Substitutions in a minibinder against bacterial 8-oxo-dGTP diphosphatase

Target, 8-oxo-dGTP diphosphatase: MILPPKITAMVYCTRDRQVLLLKRTKPPFVGFWVAPGGKLEAGESPVQAAVREFAEETGLYAQDAVLRGIIRETSPVADWQWLMFMYRVTAFTGELLAAPPEGELIWVDIDRLPDLTLPDADRVFAPRLLADTPGVYEAVFTYDESKRLIDVWEHVP

Starting binder: MSERERLEAILPGFVRSGSNRKAEEFLSQVSDDDLRAFYAFLEDKGLSIIRRWLEQTPRFRAVRAQ

Structure prediction before any mutation:
Amino acid sequence: MILPPKITAMVYCTRDRQVLLLKRTKPPFVGFWVAPGGKLEAGESPVQAAVREFAEETGLYAQDAVLRGIIRETSPVADWQWLMFMYRVTAFTGELLAAPPEGELIWVDIDRLPDLTLPDADRVFAPRLLADTPGVYEAVFTYDESKRLIDVWEHVP
Amino acid sequence: MSERERLEAILPGFVRSGSNRKAEEFLSQVSDDDLRAFYAFLEDKGLSIIRRWLEQTPRFRAVRAQ
């Protein structure tokens, strides 16, 4: 029985053709580079969660945030079900945390993303979400029981 | 002690509150003067998302109406 998805909000923060990524220290995908973010808390909207998680994980406060994607990740595993709201941030204040609590932070040239270790789904959707095209990208990424990507459905606006 | 230190503590606390009810609980512990200063701080830093969130709170609306 597939359970209702966990709902998360994530931030691709960009500056000077670079994106801010976080290296995971906890399963799943330990050692993989991902957008900062996390689960919505009770009563939060996705943008509230995005701003909060971004600040907590990076030390940066978004000046604005634009919804760029709504991404479903699903699998045969009943409680491995995700609905992710992906935001783009291009202006912020604050300084990167010296000891970030969720993992190492780096600014990476967007053109170098193919060289980084990203989760399979992120490798597909990051170029969509970092492009300057208008609209909201939607996708469903289907994983098998071993967390390997086996199907992709996309709505490119 | 200092206004700067108080204001620097308000920002993460407000952002972490996450809901209107929790924001009201957090802001009830902040003086009227510090709320006015916090609003000016948000304007100065260009934190328009967080500033608009503060503007909708009953606590700040009451301070503004004074």
């Amino acid at each position: 029985m597939i359970l209702p998805p966990k709902i998360t909000a994530m931030v691709y923060c960009t500056r000077d053709r670079q994106v801010l990524l976080l290296k995971r220290t906890k399963p799943p995908f330990v050692g993989f580079w991902v957008a900062p973010g996390g689960k919505l808390e009770a009563g939060e909207s996705p943008v509230q969660a995005a701003v909060r998680e971004f600040a907590e994980e990076t030390g940066l406060y978004a000046q604005d945030a634009v919804l760029r994607g709504i991404i479903r990740e699903t699998s045969p595993v009943a409680d491995w079900q995700w609905l992710m709201f992906m935001y783009r941030v291009t202006a912020f204040t604050g300084e990167l945390l010296a000891a970030p609590p969720e993992g190492e932070l780096i600014w990476v040239d967007i053109d170098r993303l193919p060289d980084l270790t990203l989760p399979d789904a992120d490798r597909v959707f990051a170029p969509r979400l970092l492009a300057d095209t208008p609209g909201v990208y939607e996708a469903v990424f289907t994983y098998d029981e071993s967390k390997r990507l086996i199907d992709v459905w996309e709505h490119v606006p | 002690m200092s206004e700067r230190e108080r204001l620097e503590a308000i920002l993460p606390g407000f952002v972490r509150s996450g809901s209107n009810r929790k924001a009201e609980e957090f802001l009830s512990q902040v003086s009227d003067d510090d709320l006015r200063a916090f609003y000016a701080f948000l304007e100065d830093k260009g934190l328009s998302i967080i500033r608009r969130w503060l503007e909708q709170t009953p606590r700040f609306r009451a301070v503004r109406a004074q």

All structures, and all verdicts on whether binding rises, falls or holds, are computed rather than measured.

1. L11F is likely a major setback. In the starting binder, L11 of helix 1 rests against target Y61, but with phenylalanine there the model finds no reliable binding mode. A rigid ring may not fit the space beside that tyrosine. The starting sequence remains the working design.

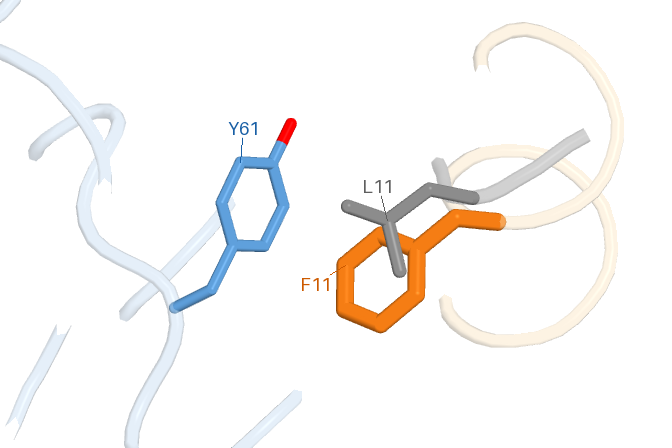
L11F beside target Y61, with the old side chain gray, the new one orange and target residues blue. Each close-up shows one of several predicted models, with close polar atoms joined by dashes; the text goes by what most predictions agree on, which may be fewer bonds.

2. I'd call L11M neutral for predicted binding. Methionine keeps the contact with target Y61, and binder S48 gains a backbone-to-backbone hydrogen bond with target Q63. A flexible hydrophobic chain apparently fits where a ring does not, but it offers no clear advantage, so L11 stays.

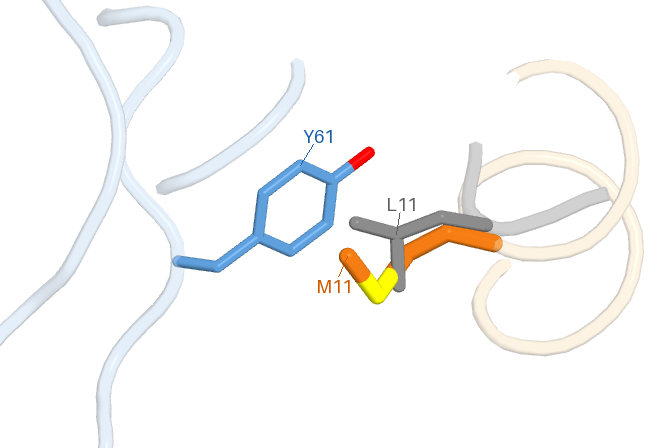
L11M beside target Y61.

3. Where P12L is made, the binder's predicted affinity climbs. Both residues only graze target Y61, and the changes lie elsewhere: binder R16 and S19 now meet target E56 and G43, respectively, while binder L47 loses contact with target Q63. Removing proline may let helix 1 settle more favorably. P12L is carried forward.

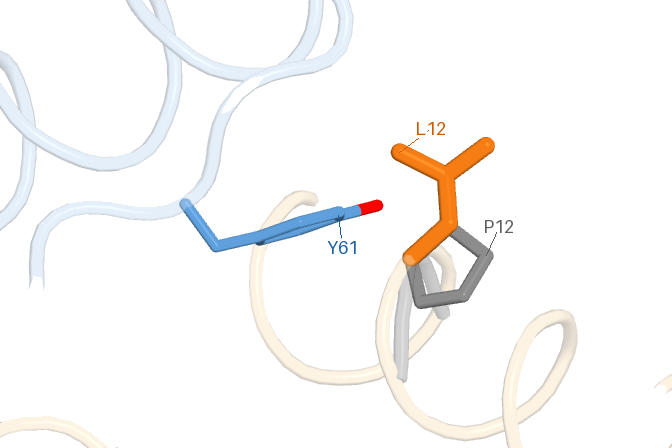
P12L near target Y61.

4. Next to the working design, V15E/L47T/I49H/I50Y is predicted to bind far worse, and it has no dependable placement. The original hydrophobic side chains cover a patch that includes target V51, Y61 and Q63 to A65. Adding charge and polarity there is plausibly costly, though no single substitution can be blamed.

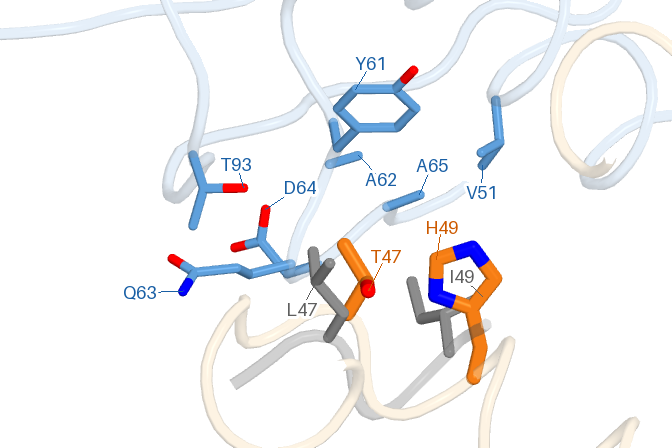
I49H and L47T overlaid on the earlier pose, near target V51, Y61 and Q63.

5. L11W/V15S/R16D/G18P is likely a severe setback, with no trustworthy complex emerging. Beforehand, binder L11 and V15 share target Y61, and binder R16 forms a salt bridge with target E56. Possible causes include tryptophan's bulk, serine's smaller surface, aspartate's reversed charge and proline's constraint on the loop.

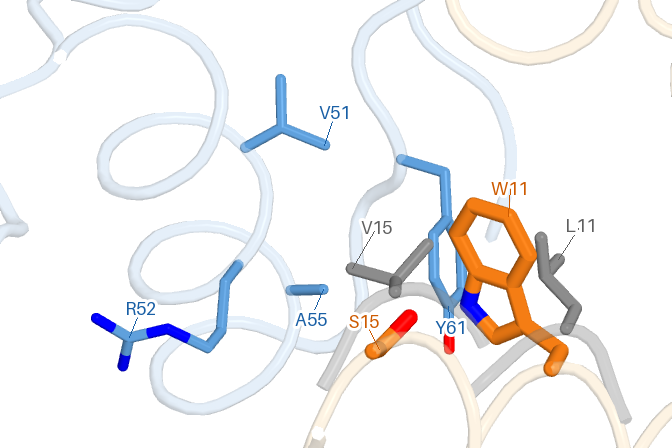
V15S and L11W overlaid on the earlier pose, near target V51, R52 and Y61.

6. I'd call L12F/R16P a heavy loser for predicted binding. Binder L12 only brushes target Y61, whereas binder R16 pairs with target E56; the variant cannot be placed reliably. Proline removes that charge and may distort helix 1, although the phenylalanine could also contribute.

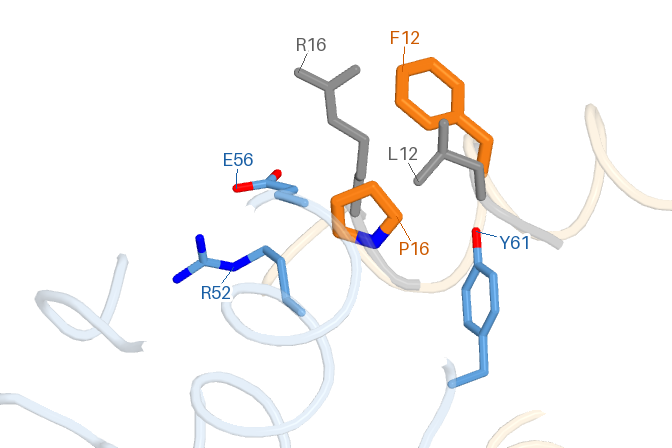
R16P and L12F overlaid on the earlier pose, with target R52, E56 and Y61.

7. With S48N, modelled affinity rises. This helix 4 position makes only glancing contact with target Q63 before and after, so the contacts do not explain the gain. N48 joins the working design.

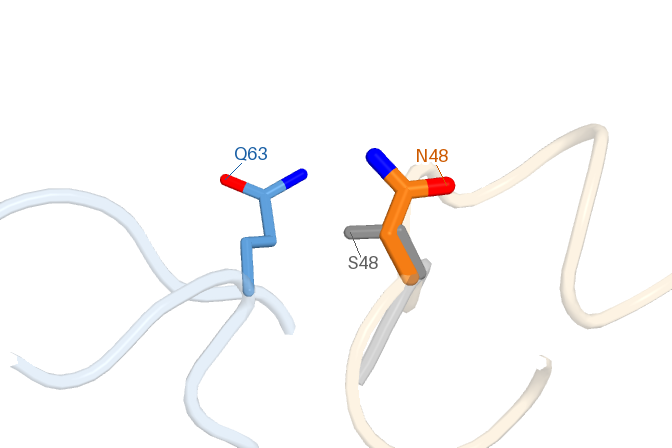
S48N beside target Q63.

8. Compared with the working design, L11H/K45A/L47M/N48D is expected to bind far worse, and its position on the target is uncertain. Binder L11 and L47 previously lie against target Y61, while binder K45 makes a backbone hydrogen bond with target Q63. Histidine may weaken the hydrophobic packing, and aspartate may repel nearby target D64, but these effects are not separated.

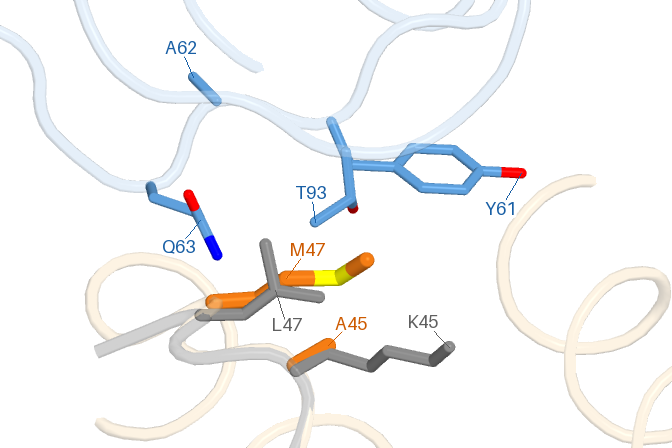
L47M and K45A with target Y61, A62, Q63 and T93.

9. L11I/L12M/L47Y/I49Y is likely a large step backward. No convincing complex remains to replace the packing of binder L47 on target Y61 and Q63, or of binder I49 along target Q63 to A65. The tyrosines may be too bulky, and isoleucine's branching may suit position 11 poorly.

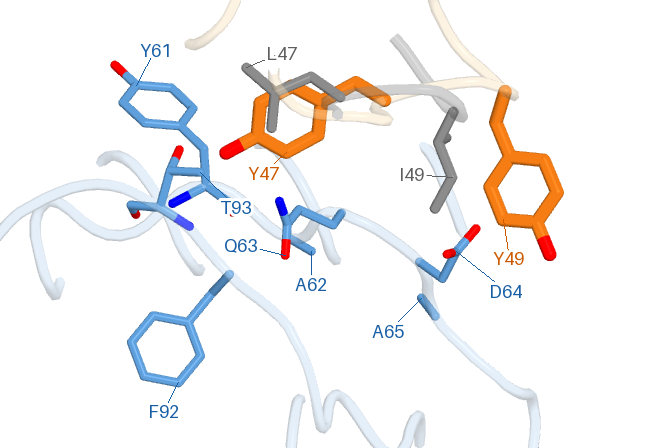
I49Y and L47Y overlaid on the earlier pose, near target Y61, Q63 and D64.

10. I'd call S19Y/I49N a loser by a wide margin for predicted binding. Binder residue 19 shifts from target G43 to Q48. Asparagine trades the packing at binder position 49 for hydrogen bonds to the backbone of target Q63 and A65, and binder V15 loses target V51. The new bonds apparently fail to repay the lost hydrophobic contact, though either substitution could be responsible.

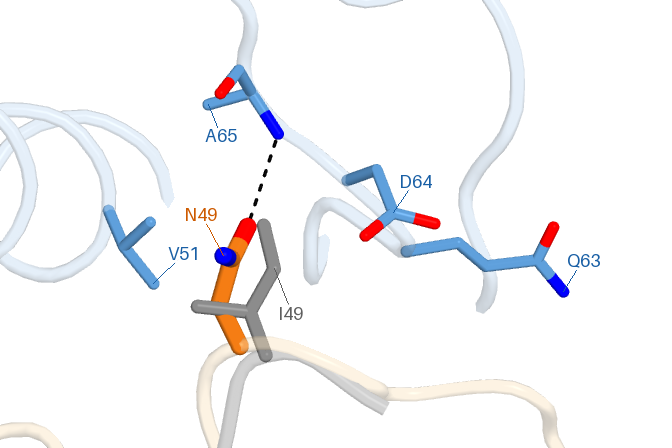
I49N with target V51, Q63, D64 and A65.

11. Where G46S/L47G is made, predicted affinity drops sharply, and no clear binding mode survives. In the working design's loop, G46 skims target Q63 and L47 leans on target Y61 and Q63. Losing the leucine side chain removes that support, and moving the glycine may alter the turn into helix 4.

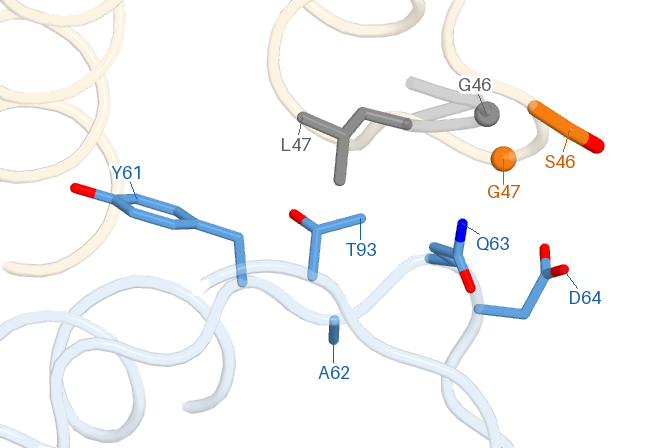
L47G and G46S overlaid on the earlier pose, near target Y61, Q63 and T93.

12. Against the working design, L11P/K45E/L47H/I49L binds far worse in the model, with no secure placement. The replaced residues contact target Y61 and Q63 to A65. Proline could disrupt helix 1 and histidine could weaken the loop's packing, but the design isolates neither.

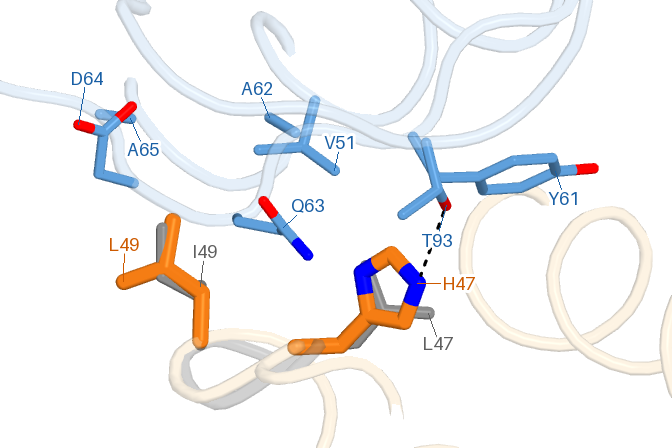
I49L and L47H near target V51, Y61, Q63 and D64.

13. G18D is likely a serious setback. The loop glycine makes a backbone hydrogen bond with target Q48, whereas aspartate presses against target E41 and R52. Binder I49 also exchanges target Q63 for V51, and binder W53 loses target V47. Repulsion from target E41 is a reasonable explanation, perhaps compounded by losing glycine's backbone freedom.

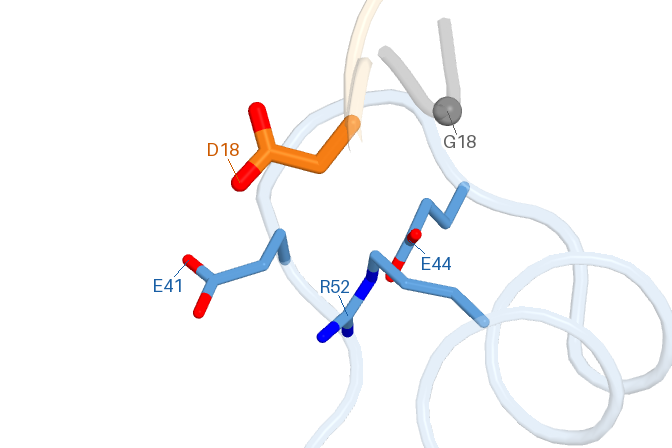
G18D with target E41, E44 and R52.

14. I'd call L11F/L12M/G46E/L47F a decisive loser for predicted binding. The original residues gather around target Y61 and Q63, and the variant finds no credible fit. L11F is already damaging alone in design 1 and may suffice here, so little can be inferred about its companions.

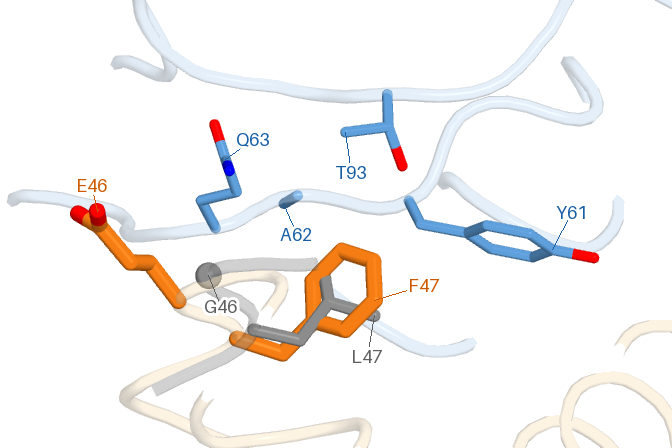
L47F and G46E with target Y61, A62, Q63 and T93.

15. With R16K/I49V, computed affinity climbs. Binder K16 still touches target E56 but loses the salt bridge. Binder V49 nestles against target V51, A62 and D64, and both it and N48 form backbone-to-backbone hydrogen bonds with target Q63. Binder N20 gains a hydrogen bond to target Q48 and binder L47 reaches target T93, although binder W53 loses target V47 and V51. The smaller valine may let the backbones approach more closely, but neither substitution is tested alone. Both are kept.

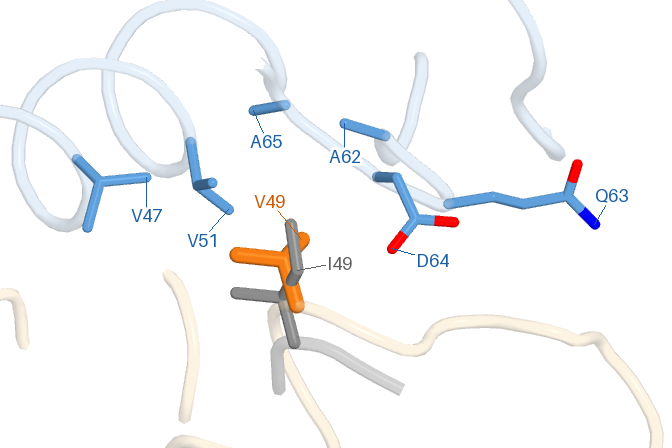
I49V among target V51, A62, Q63 and D64.

16. Next to the working design, V49A is predicted to bind far worse. Valine's packing against target V51, A62 and D64 gives way to an unresolved binding mode. Alanine could make the same backbone hydrogen bond, so the side chain's hydrophobic volume seems necessary. V49 stays.

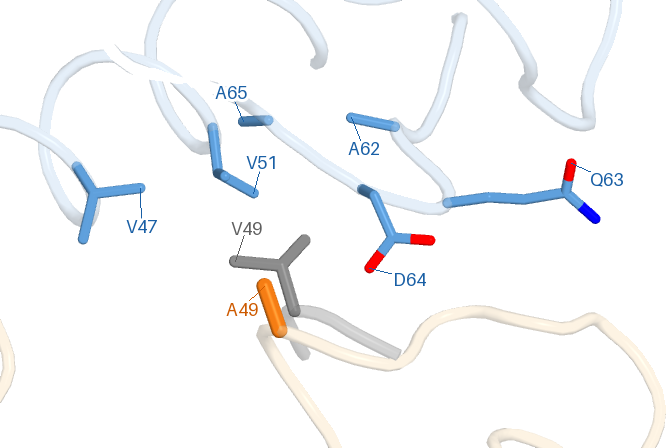
V49A overlaid on the earlier pose, among target V51, A62, Q63 and D64.

17. L12A/Q29K/W53F/F60Y is likely an improvement. Binder F53 contacts target V47, Q48 and V51, where tryptophan meets only Q48. Binder A12 still just grazes target Y61, binder positions 29 and 60 make no consistent target contact before or after, and binder K16 loses target E56. A better fit of the smaller ring is plausible, though the credit cannot be assigned to it alone. All four substitutions are carried forward.

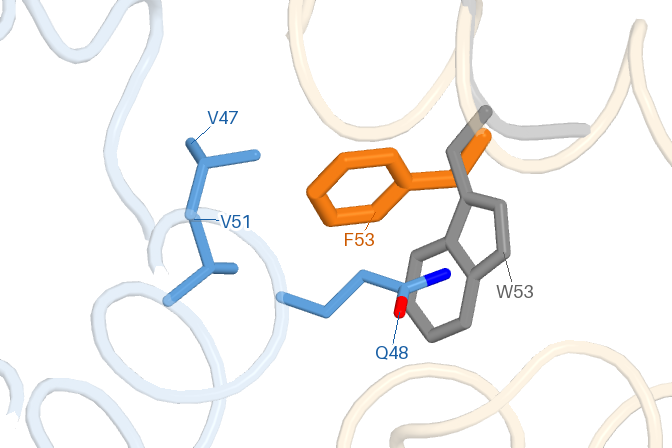
W53F with target V47, Q48 and V51.

18. I'd call I50T/R52I a loser for predicted binding. In helix 4, I50 rests on target V51 and Y61, while threonine scarcely reaches V51. Replacing binder R52 removes a salt bridge to target D64, and isoleucine makes no lasting contact. Binder S19, V49 and F53 also lose target E44, A62 and V51, respectively. Lost packing and lost charge pairing may both matter, and neither substitution is kept.

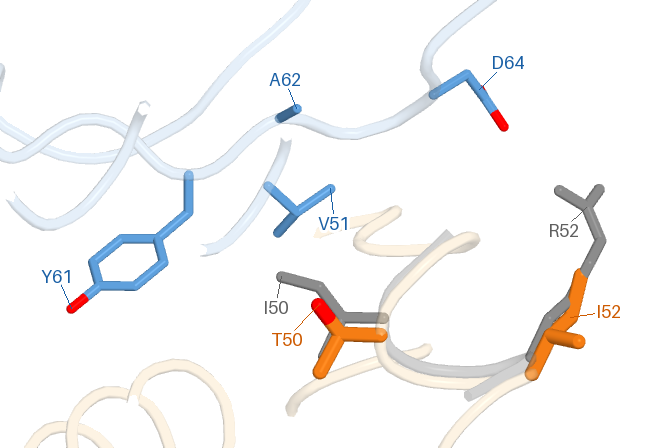
I50T and R52I with target V51, Y61, A62 and D64.

Design 17 is the best overall. It carries P12A/R16K/Q29K/S48N/I49V/W53F/F60Y and is predicted to bind far better than the start, with a confidently modelled interface.

Final binder: MSERERLEAILAGFVKSGSNRKAEEFLSKVSDDDLRAFYAFLEDKGLNVIRRFLEQTPRYRAVRAQ

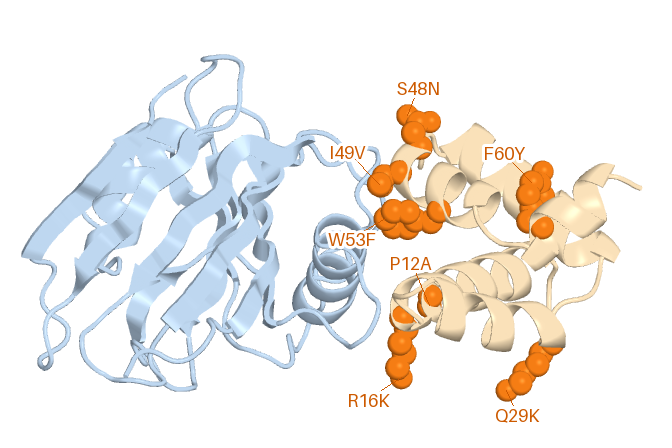
The final complex, with the target pale blue, the binder pale orange and side chains that differ from the start as orange spheres.

The predictions favor closely fitted hydrophobic side chains around target V51 and Y61, supplied by binder L11, V15, L47, V49, I50 and F53. Position 11 accepts leucine or methionine. Position 49 does best in designs with valine, and position 53 in the design with phenylalanine, which spans target V47, Q48 and V51.

Around this core, the favored design pairs the backbone of binder N48 and V49 with target Q63, which also hydrogen-bonds with binder K45. Binder S19 rests on target G43 and E44, and binder N20 hydrogen-bonds to target Q48. Positive side chains meet the acidic edges: binder K22 pairs with target E41, and binder R52 with target D64. The salt bridge to target E56 appears dispensable.

Single substitutions argue against phenylalanine at binder position 11, aspartate at 18, alanine at 49 and keeping proline at 12. With less certainty, the combined substitutions also disfavor new prolines in helix 1 and polar or bulky replacements at positions 15, 47, 49 and 50.